The target was the pyocin activator protein PrtN from Alphaproteobacteria, possibly just one domain of it: MLIREIEKFLRRYDMPVTKFGRLAAHDPRFVLDLRMGRIPRENTRKKVEHFMNKYAETEAGKECAQ

The starting binder was an antibody Fv: VH: QVQLQQSGAEVMKPGASVKISCKGTGYKETVIVFEWVKQRPGHGLERIGEIELAVGVANYNEKFRGKATFTADKSSKTAYMQLSSLTSEDSAVYYCARDGIGTDYKDYWGQGTSVTVSS VL: DVLMTQTPLSLPVSLGDQASISCRSSQSLLYSNVTDFLEWYLQKPGQSPKLLIYKASTRDSGVPDRFSGSGSGTDFTLKISRVEAEDLGVYYCFQGFNSPLTFGGGTKLEIK

Predicted complex (target, then binder):
Amino acid sequence: MLIREIEKFLRRYDMPVTKFGRLAAHDPRFVLDLRMGRIPRENTRKKVEHFMNKYAETEAGKECAQ
Amino acid sequence: QVQLQQSGAEVMKPGASVKISCKGTGYKETVIVFEWVKQRPGHGLERIGEIELAVGVANYNEKFRGKATFTADKSSKTAYMQLSSLTSEDSAVYYCARDGIGTDYKDYWGQGTSVTVSS
Amino acid sequence: DVLMTQTPLSLPVSLGDQASISCRSSQSLLYSNVTDFLEWYLQKPGQSPKLLIYKASTRDSGVPDRFSGSGSGTDFTLKISRVEAEDLGVYYCFQGFNSPLTFGGGTKLEIK
């Protein structure tokens, strides 16, 4: 579930996987490890979801202003 | 045409704080990460950390936690780094760099800001 | 921390020579047998660093094809087929795979 939402986010915003990992989870390997089947800790999952939501709010506002 | 313009050289006393700026021009995007890199005289490059301007997320190399503090002004595309409790070990040239659009490598660099800490 | 070791520390050359610079990582930078998260930067005298190569072997836009990157995993090489005066300076490798993200110690390319 989380990995599917992340993949949609990466495609929408053209964000490299290592950059996402650094920004969302302080770990450049985060997405790569999830793709390998690793299960994130609950606190990490919440932090990553929060980042994606905040980021989308910022980009959505900018897109609407265009 | 992308340019990163850093603030001028600083001569500081031990124990003081200094704030360095890095202003980006020549691009419209606000989804940009600014990275900070330290270079002591006769030494190599050392990455301090980064700040993402849209959300304001900052990441620090643990070595610099408590030493460096990143802030940003999204509307002016300006990143700031404050160095606190300066010592002679903080004497260096400090670079800002940005990631490319859709990339995570440092495609543009500022000219550097020299900080000299002397008693 | 991932230690990035460059050799040699100093590489004296004549103009027109081939130059070869090594970078070794204490941990593999290769993801899924496809992508190495390794970059090369050149810092010319009195200038800020500039990107040459990313993902171990892909040249940045505008970088002359006499620069080539190779290697994978833990061992990487930057080659310059015919050194020109504007190639002189310090070369740094950089890994973007493990926190903290780290540079190599640098290799100074200089005239004999």
């Amino acid at each position: 579930m989380l990995i599917r939402e992340i993949e949609k986010f990466l495609r929408r915003y053209d964000m490299p996987v290592t950059k996402f990992g650094r920004l969302a989870a302080h770990d450049p390997r985060f997405v790569l490890d999830l793709r390998m089947g690793r299960i994130p800790r609950e606190n990490t999952r919440k932090k990553v979801e929060h980042f994606m939501n905040k980021y989308a709010e910022t980009e959505a506002g900018k897109e609407c202003a265009q | 045409q992308v340019q990163l313009q850093q603030s001028g050289a600083e001569v500081m006393k031990p124990g003081a704080s200094v704030k360095i700026s890095c202003k980006g021009t020549g691009y419209k995007e606000t989804v940009i990460v600014f990275e900070w890199v330290k270079q002591r005289p006769g030494h190599g490059l050392e990455r301090i950390g980064e700040i993402e301007l849209a959300v304001g997320v900052a990441n620090y190399n643990e070595k610099f936690r408590g030493k460096a503090t990143f802030t940003a002004d999204k509307s002016s595309k300006t990143a700031y780094m404050q160095l606190s409790s300066l010592t002679s070990e903080d004497s260096a040239v400090y670079y800002c760099a940005r990631d490319g659009i859709g990339t995570d490598y440092k495609d543009y660099w500022g000219q550097g800001t020299s900080v000299t800490v002397s008693s | 921390d991932v230690l990035m070791t460059q050799t040699p520390l100093s590489l004296p050359v004549s103009l027109g020579d081939q130059a070869s610079i090594s970078c070794r990582s204490s941990q593999s930078l290769l993801y899924s047998n496809v992508t190495d998260f390794l970059e090369w930067y050149l810092q010319k005298p009195g200038q800020s660093p500039k990107l040459l190569i990313y993902k171990a072997s892909t040249r940045d836009s505008g970088v002359p094809d006499r620069f080539s990157g190779s290697g994978s995993g833990t061992d990487f090489t930057l080659k310059i087929s015919r050194v020109e005066a504007e190639d002189l300076g310090v070369y740094y490798c950089f890994q973007g795979f493990n926190s903290p993200l780290t540079f190599g110690g640098g290799t100074k390319l200089e005239i004999k």

Antibody residues carry a VH or VL label here, and unlabelled residues belong to the target. Numbering runs sequentially along each chain, with no antibody scheme applied.

The site was mostly helical. At its center, the positively charged K19 and R22 faced VH E50, VH D99 and VH D104. To one side, CDR-H2 lay against L23, F51 and Y55, while VL aromatics reached T18, R29 and L32. Every structure and outcome below is a computer prediction, not a laboratory measurement.

## VL G96V

VL G96, in CDR-L3, only grazed T18 and P28. Replacing it with valine was predicted to weaken binding severely. The variant had no reliable placement on the target, perhaps because this part of the loop needs glycine's small size or backbone freedom.

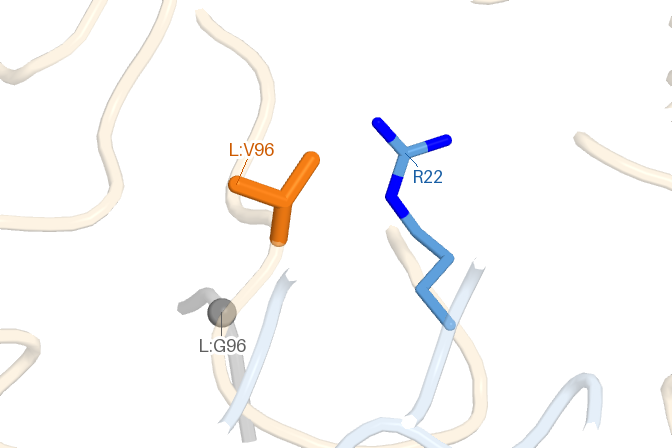
VL G96V near target R22, with the old side chain in gray, the new one in orange and the target in blue. Only one of the repeated predictions is pictured each time, with dashes for its possible hydrogen bonds; the text goes by what most predictions agree on, which may be fewer bonds.

## VH T30I

VH T30, in CDR-H1, brushed E59 and K62. The mutation to isoleucine was predicted to strengthen binding, and this became the best design so far. The new side chain rested against E59 and A60, and VH D104 gained a hydrogen bond to the K19 backbone. A larger nonpolar group probably covered this edge of the site better.

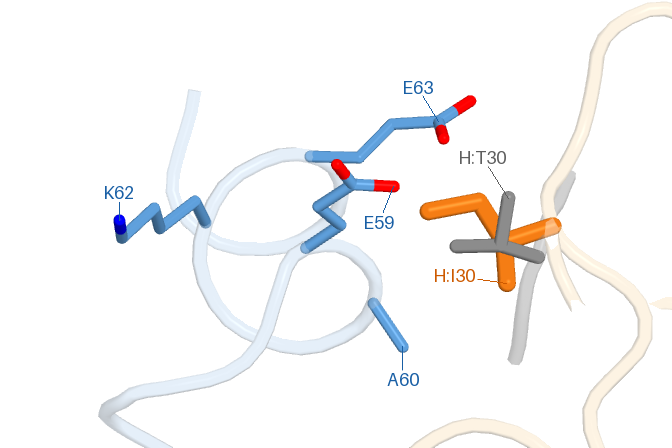
VH T30I with target E59, A60, K62 and E63.

## VH K28T

VH K28, also in CDR-H1, had no lasting contact with the target. The threonine variant was a poorer predicted binder and was dropped. Threonine made no steady contact either, so the interface offered no explanation.

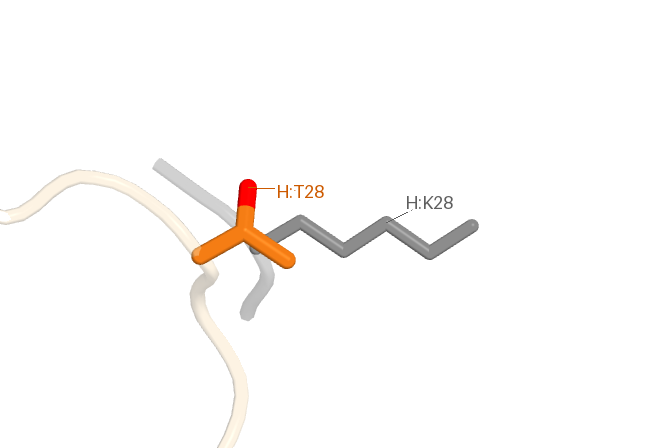
VH K28T, with no target residue close enough to draw.

## VH I32L, N59D and D99V

VH I32 lightly touched K19, and VH D99 formed a salt bridge with it. VH N59 lay against H26, hydrogen bonding to it and to the R22 backbone. Together, the three mutations were expected to hurt badly.

No dependable complex emerged. Valine cannot form a salt bridge, and aspartate lacks asparagine's hydrogen bond donor, but the blame could not be assigned to any one mutation.

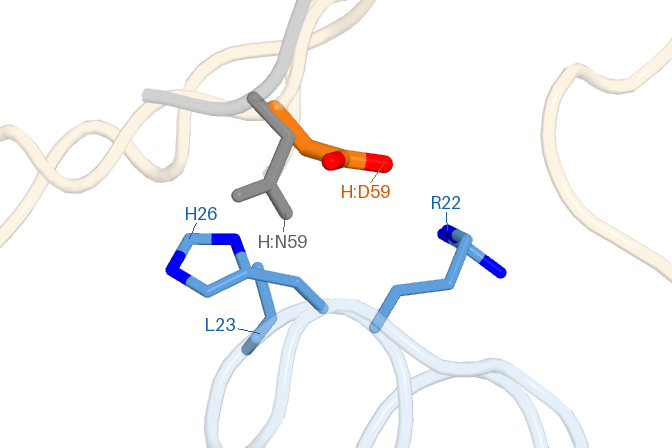
VH N59D near target R22, L23 and H26, with the variant overlaid on the earlier design's pose.

## VH N59Q, VH T103L and VL F37V

This variant lengthened VH N59, the partner of R22 and H26. It also replaced VH T103, whose backbone hydrogen bonded to K19, and shrank VL F37, which leaned on T18. It was expected to be a much weaker binder.

Its position on the target was uncertain. A displaced amide, a disturbed CDR-H3 or the missing aromatic ring could each have contributed.

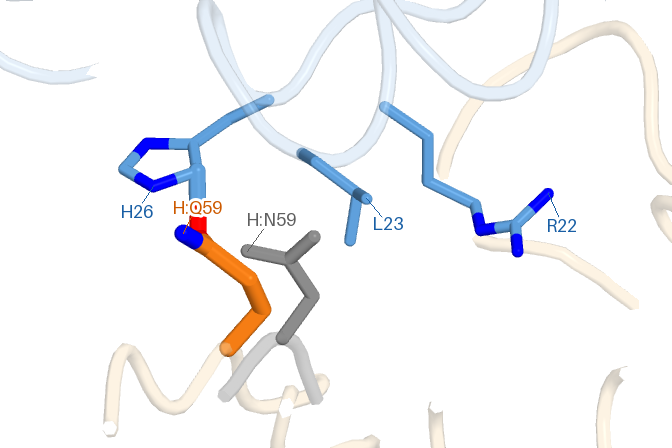
VH N59Q with target R22, L23 and H26.

## VH E29Y, I101K and K106R

VH E29 in CDR-H1, and VH I101 and VH K106 in CDR-H3, all lacked steady target contacts. Changing them together was predicted to be helpful, and all three joined VH T30I in the best design so far.

VH Y29 and VH K101 still made no steady contact, and VH R106 sat near the like-charged R22. Elsewhere, VH V31 settled against M15 and VH A54 against Y55, while VH N59 lost its close fit with H26 but kept the hydrogen bond. The benefit may have come indirectly through loop positioning, and no single mutation could be credited.

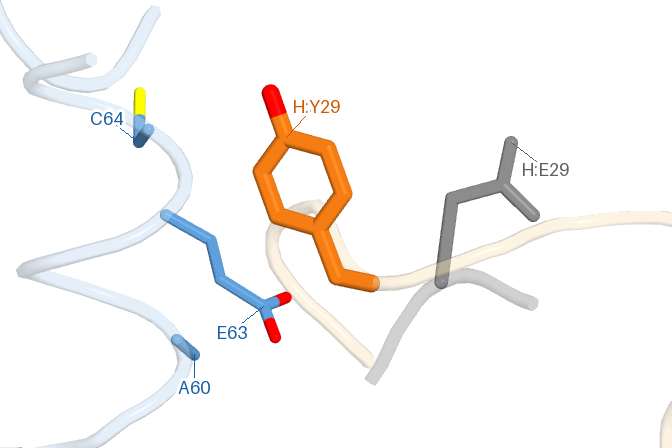
VH E29Y with target A60, E63 and C64.

## VH E52Q, VH V55T and VL Y31A

In CDR-H2, VH E52 lay against L23 and Y55, and VH V55 against K54 and Y55. VL Y31, in CDR-L1, covered L32 and M36. The combination was predicted to weaken binding sharply.

VH Q52 kept only L23, while VH T55 and VL A31 merely skimmed the target. VH A54 and VH V57 lost their hold too, though VH V31 gained Y55 and VH N59 regained its fit with H26. Reduced nonpolar contact on both flanks was the likely cost.

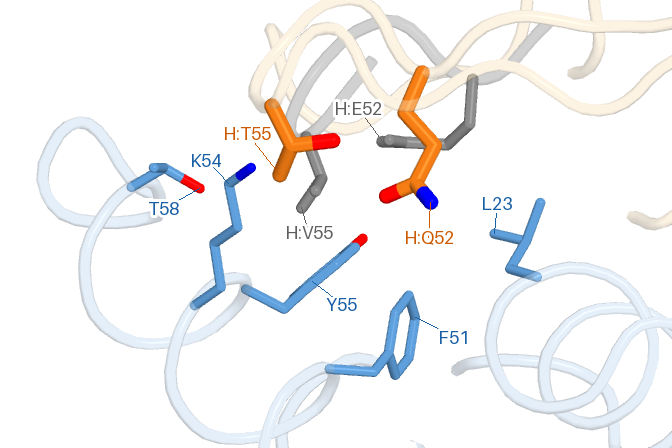
VH V55T and VH E52Q with target L23, F51, K54, Y55 and T58.

## VH E50W

VH E50, in CDR-H2, pressed against R22 and formed a salt bridge with it. Tryptophan here was predicted to be very harmful. No convincing pose was found, plausibly because a bulky neutral ring removed the charge pairing and crowded the center of the interface.

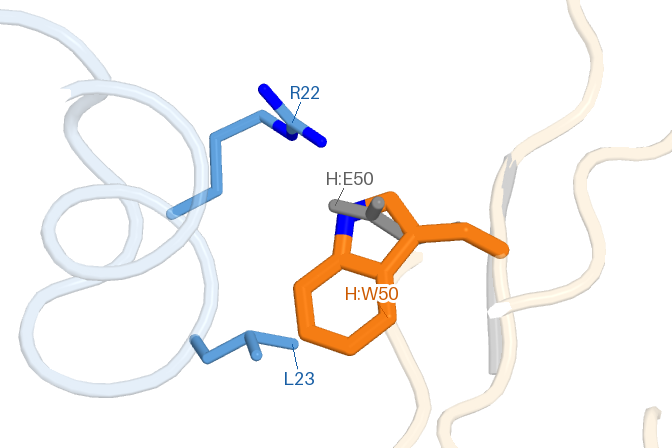
VH E50W near target R22 and L23, superimposed on the earlier design's pose.

## VL F97L

VL F97, in CDR-L3, rested on R29 and L32. Leucine was predicted to be harmless, but brought no clear gain and was not kept. It held R29 and let go of L32, while VL Y31 gained hydrogen bonds to the side chain and backbone of D33. These changes may have roughly cancelled.

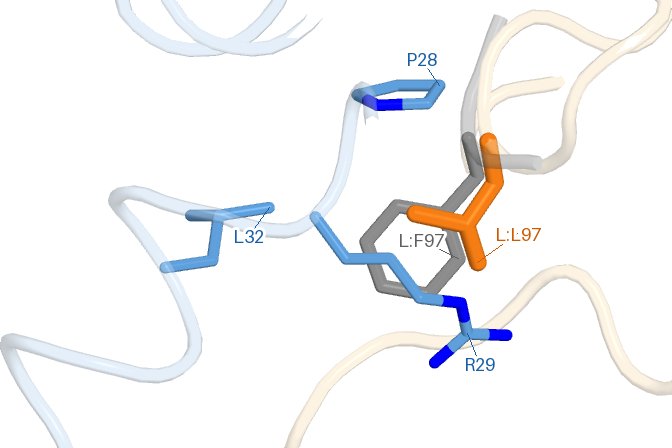
VL F97L with target P28, R29 and L32.

## VH D104R

VH D104, in CDR-H3, fitted against P16 and K19, hydrogen bonded to T18 and the K19 backbone, and formed a salt bridge with R22. The arginine variant was a far poorer predicted binder. It could not be placed with confidence. Reversing the charge beside K19 and R22 probably turned attraction into repulsion and broke the hydrogen bond network.

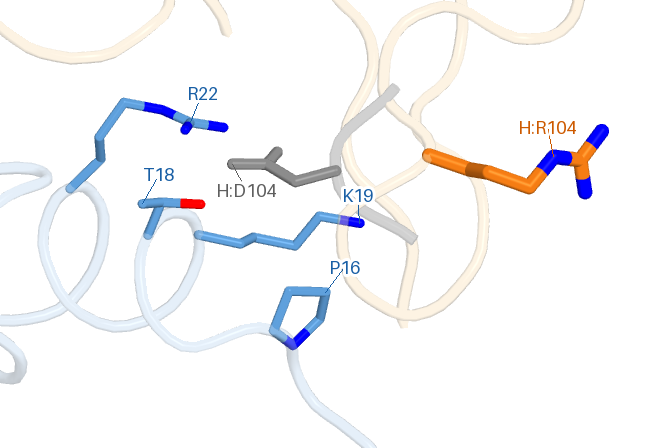
VH D104R near target P16, T18, K19 and R22, laid onto the earlier design's pose.

## VH Y29W, VH G102K and VL G96S

VH Y29 had no steady partner. VH G102, in CDR-H3, just reached D14 and P16, and VL G96 grazed T18 and P28. This set was expected to hurt considerably.

Yet VH K102 formed a salt bridge with D14, and VH D104 moved snugly against T18. VH W29 only brushed Q66, and VL S96 did the same with P28. The contacts did not explain the result. Losing the glycines may have strained the loops, which would fit the VL G96V outcome.

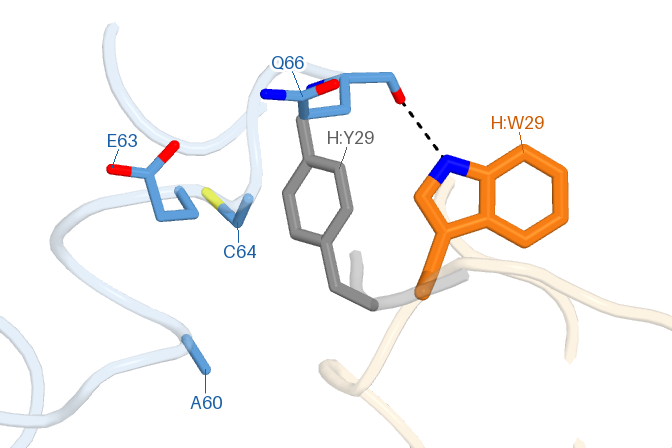
VH Y29W with target A60, E63, C64 and Q66.

## VL S99N

VL S99, in CDR-L3, made glancing contact with H26 and P28. Asparagine left predicted binding about the same and was not carried forward. It hydrogen bonded to the H26 backbone and nestled against P28, but a new hydrogen bond may gain little when it replaces one to water.

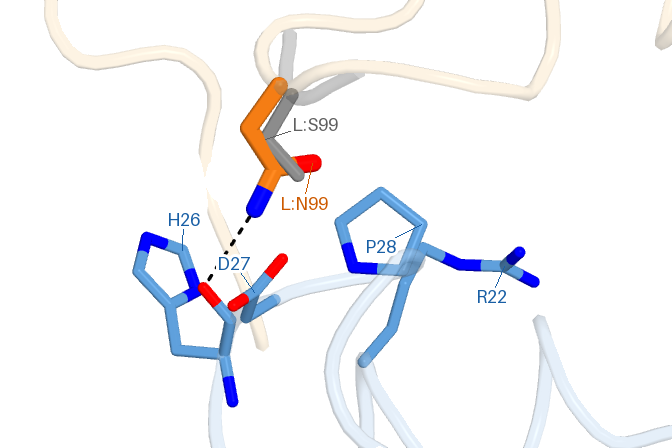
VL S99N with target R22, H26, D27 and P28.

## VH E52R

VH E52 touched L23 and Y55 without forming a salt bridge. Swapping it for arginine was expected to give a much weaker binder. The pose became unreliable, perhaps because a longer, positive side chain suited neither the available space nor the nearby lysines. The earlier glutamine variant was consistent with a preference for glutamate, though it carried other mutations.

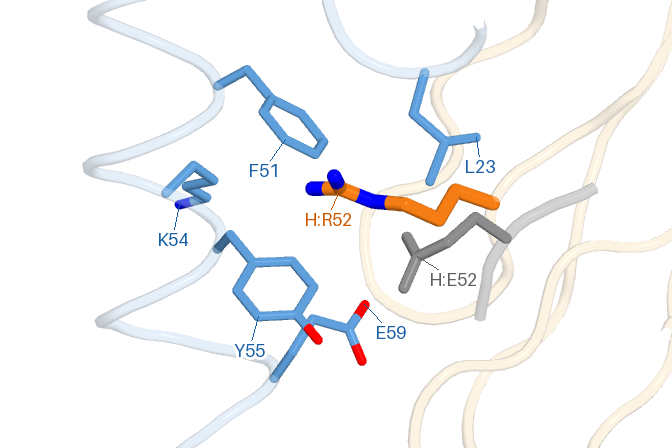
VH E52R with target L23, F51, K54, Y55 and E59.

## VH E50D, VH V57A and VL S99T

VH E50 paired with R22, VH V57 in CDR-H2 sat against L23 and F51, and VL S99 skimmed H26 and P28. Changing all three was predicted to weaken binding.

VH D50 preserved the salt bridge, and VL T99 leaned on P28. However, VH A57 hardly reached L23 and F51, and VL L101 lost contact with R22. Looser packing was a plausible cause, though the mutations were not tested separately.

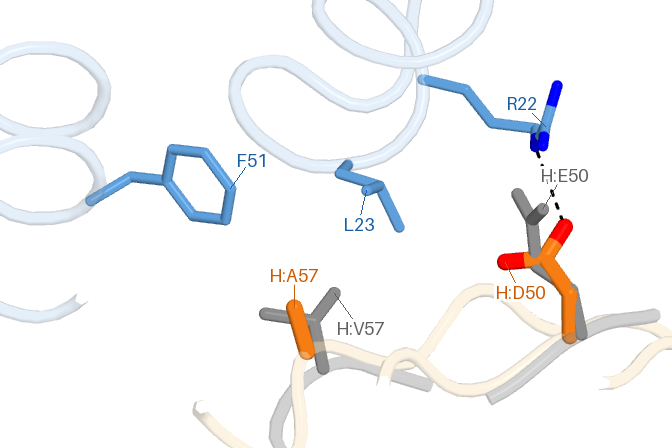
VH E50D and VH V57A with target R22, L23 and F51.

## VH G102R

VH G102 lay in faint contact with D14 and P16. Arginine alone at this position was predicted to be strongly harmful.

Like lysine before it, it formed a salt bridge with D14. VH V31 shifted from M15 to Y55, and VH D99 drew closer to K19. Both variants suggested that this salt bridge could not make up for losing glycine, which may let CDR-H3 take the shape it needs.

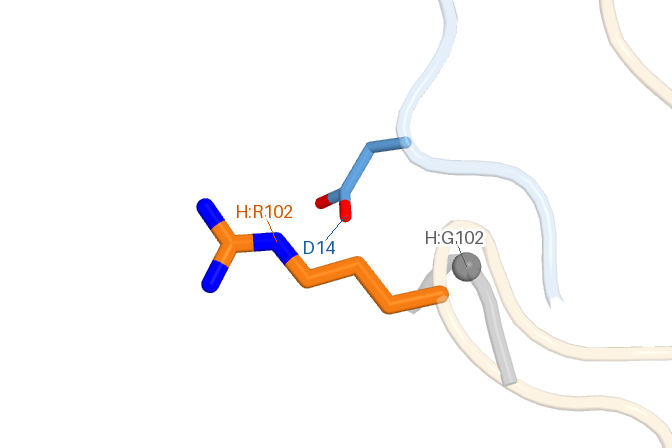
VH G102R with target D14.

## What this target wants

The best design overall carried VH E29Y, T30I, I101K and K106R, with VL unchanged. It was a far better predicted binder than the start, with a confidently modelled interface: VH: QVQLQQSGAEVMKPGASVKISCKGTGYKYIVIVFEWVKQRPGHGLERIGEIELAVGVANYNEKFRGKATFTADKSSKTAYMQLSSLTSEDSAVYYCARDGKGTDYRDYWGQGTSVTVSS VL: DVLMTQTPLSLPVSLGDQASISCRSSQSLLYSNVTDFLEWYLQKPGQSPKLLIYKASTRDSGVPDRFSGSGSGTDFTLKISRVEAEDLGVYYCFQGFNSPLTFGGGTKLEIK

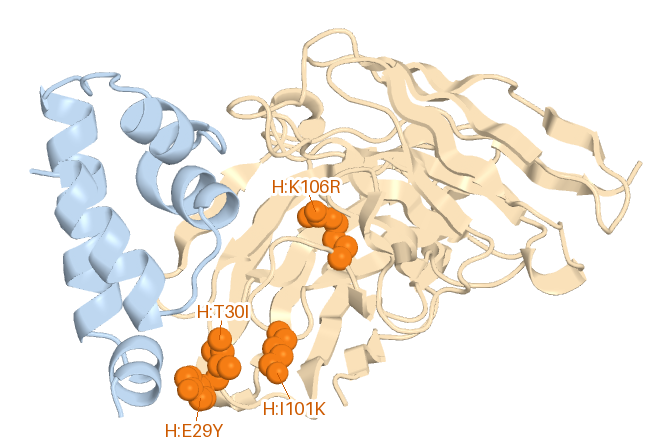
The final complex, with the target in pale blue, the binder in pale orange and side chains that differ from the start as orange spheres.

The predictions favor an acidic center, with VH E50 and VH D104 facing R22 and VH D99 facing K19. Single mutations supported the first two, while VH D99 and the hydrogen bonding amide of VH N59 were changed only in combinations.

Around that center, they favor nonpolar cover: VH V55 and VH V57 over the L23, F51 and Y55 patch, and the rings of VL Y31 and VL F37 over L32, M36 and T18. That evidence also came from combined mutations. VL F97 tolerated leucine and VL S99 tolerated asparagine. Isoleucine was preferred to threonine at VH position 30, although it was not among the final design's main contacts.

The predictions argue against arginine in place of VH E52 or VH D104, a bulky neutral ring in place of VH E50, and trimming the nonpolar flanks. They also favor keeping VL G96 and VH G102, even where a replacement offers a new salt bridge.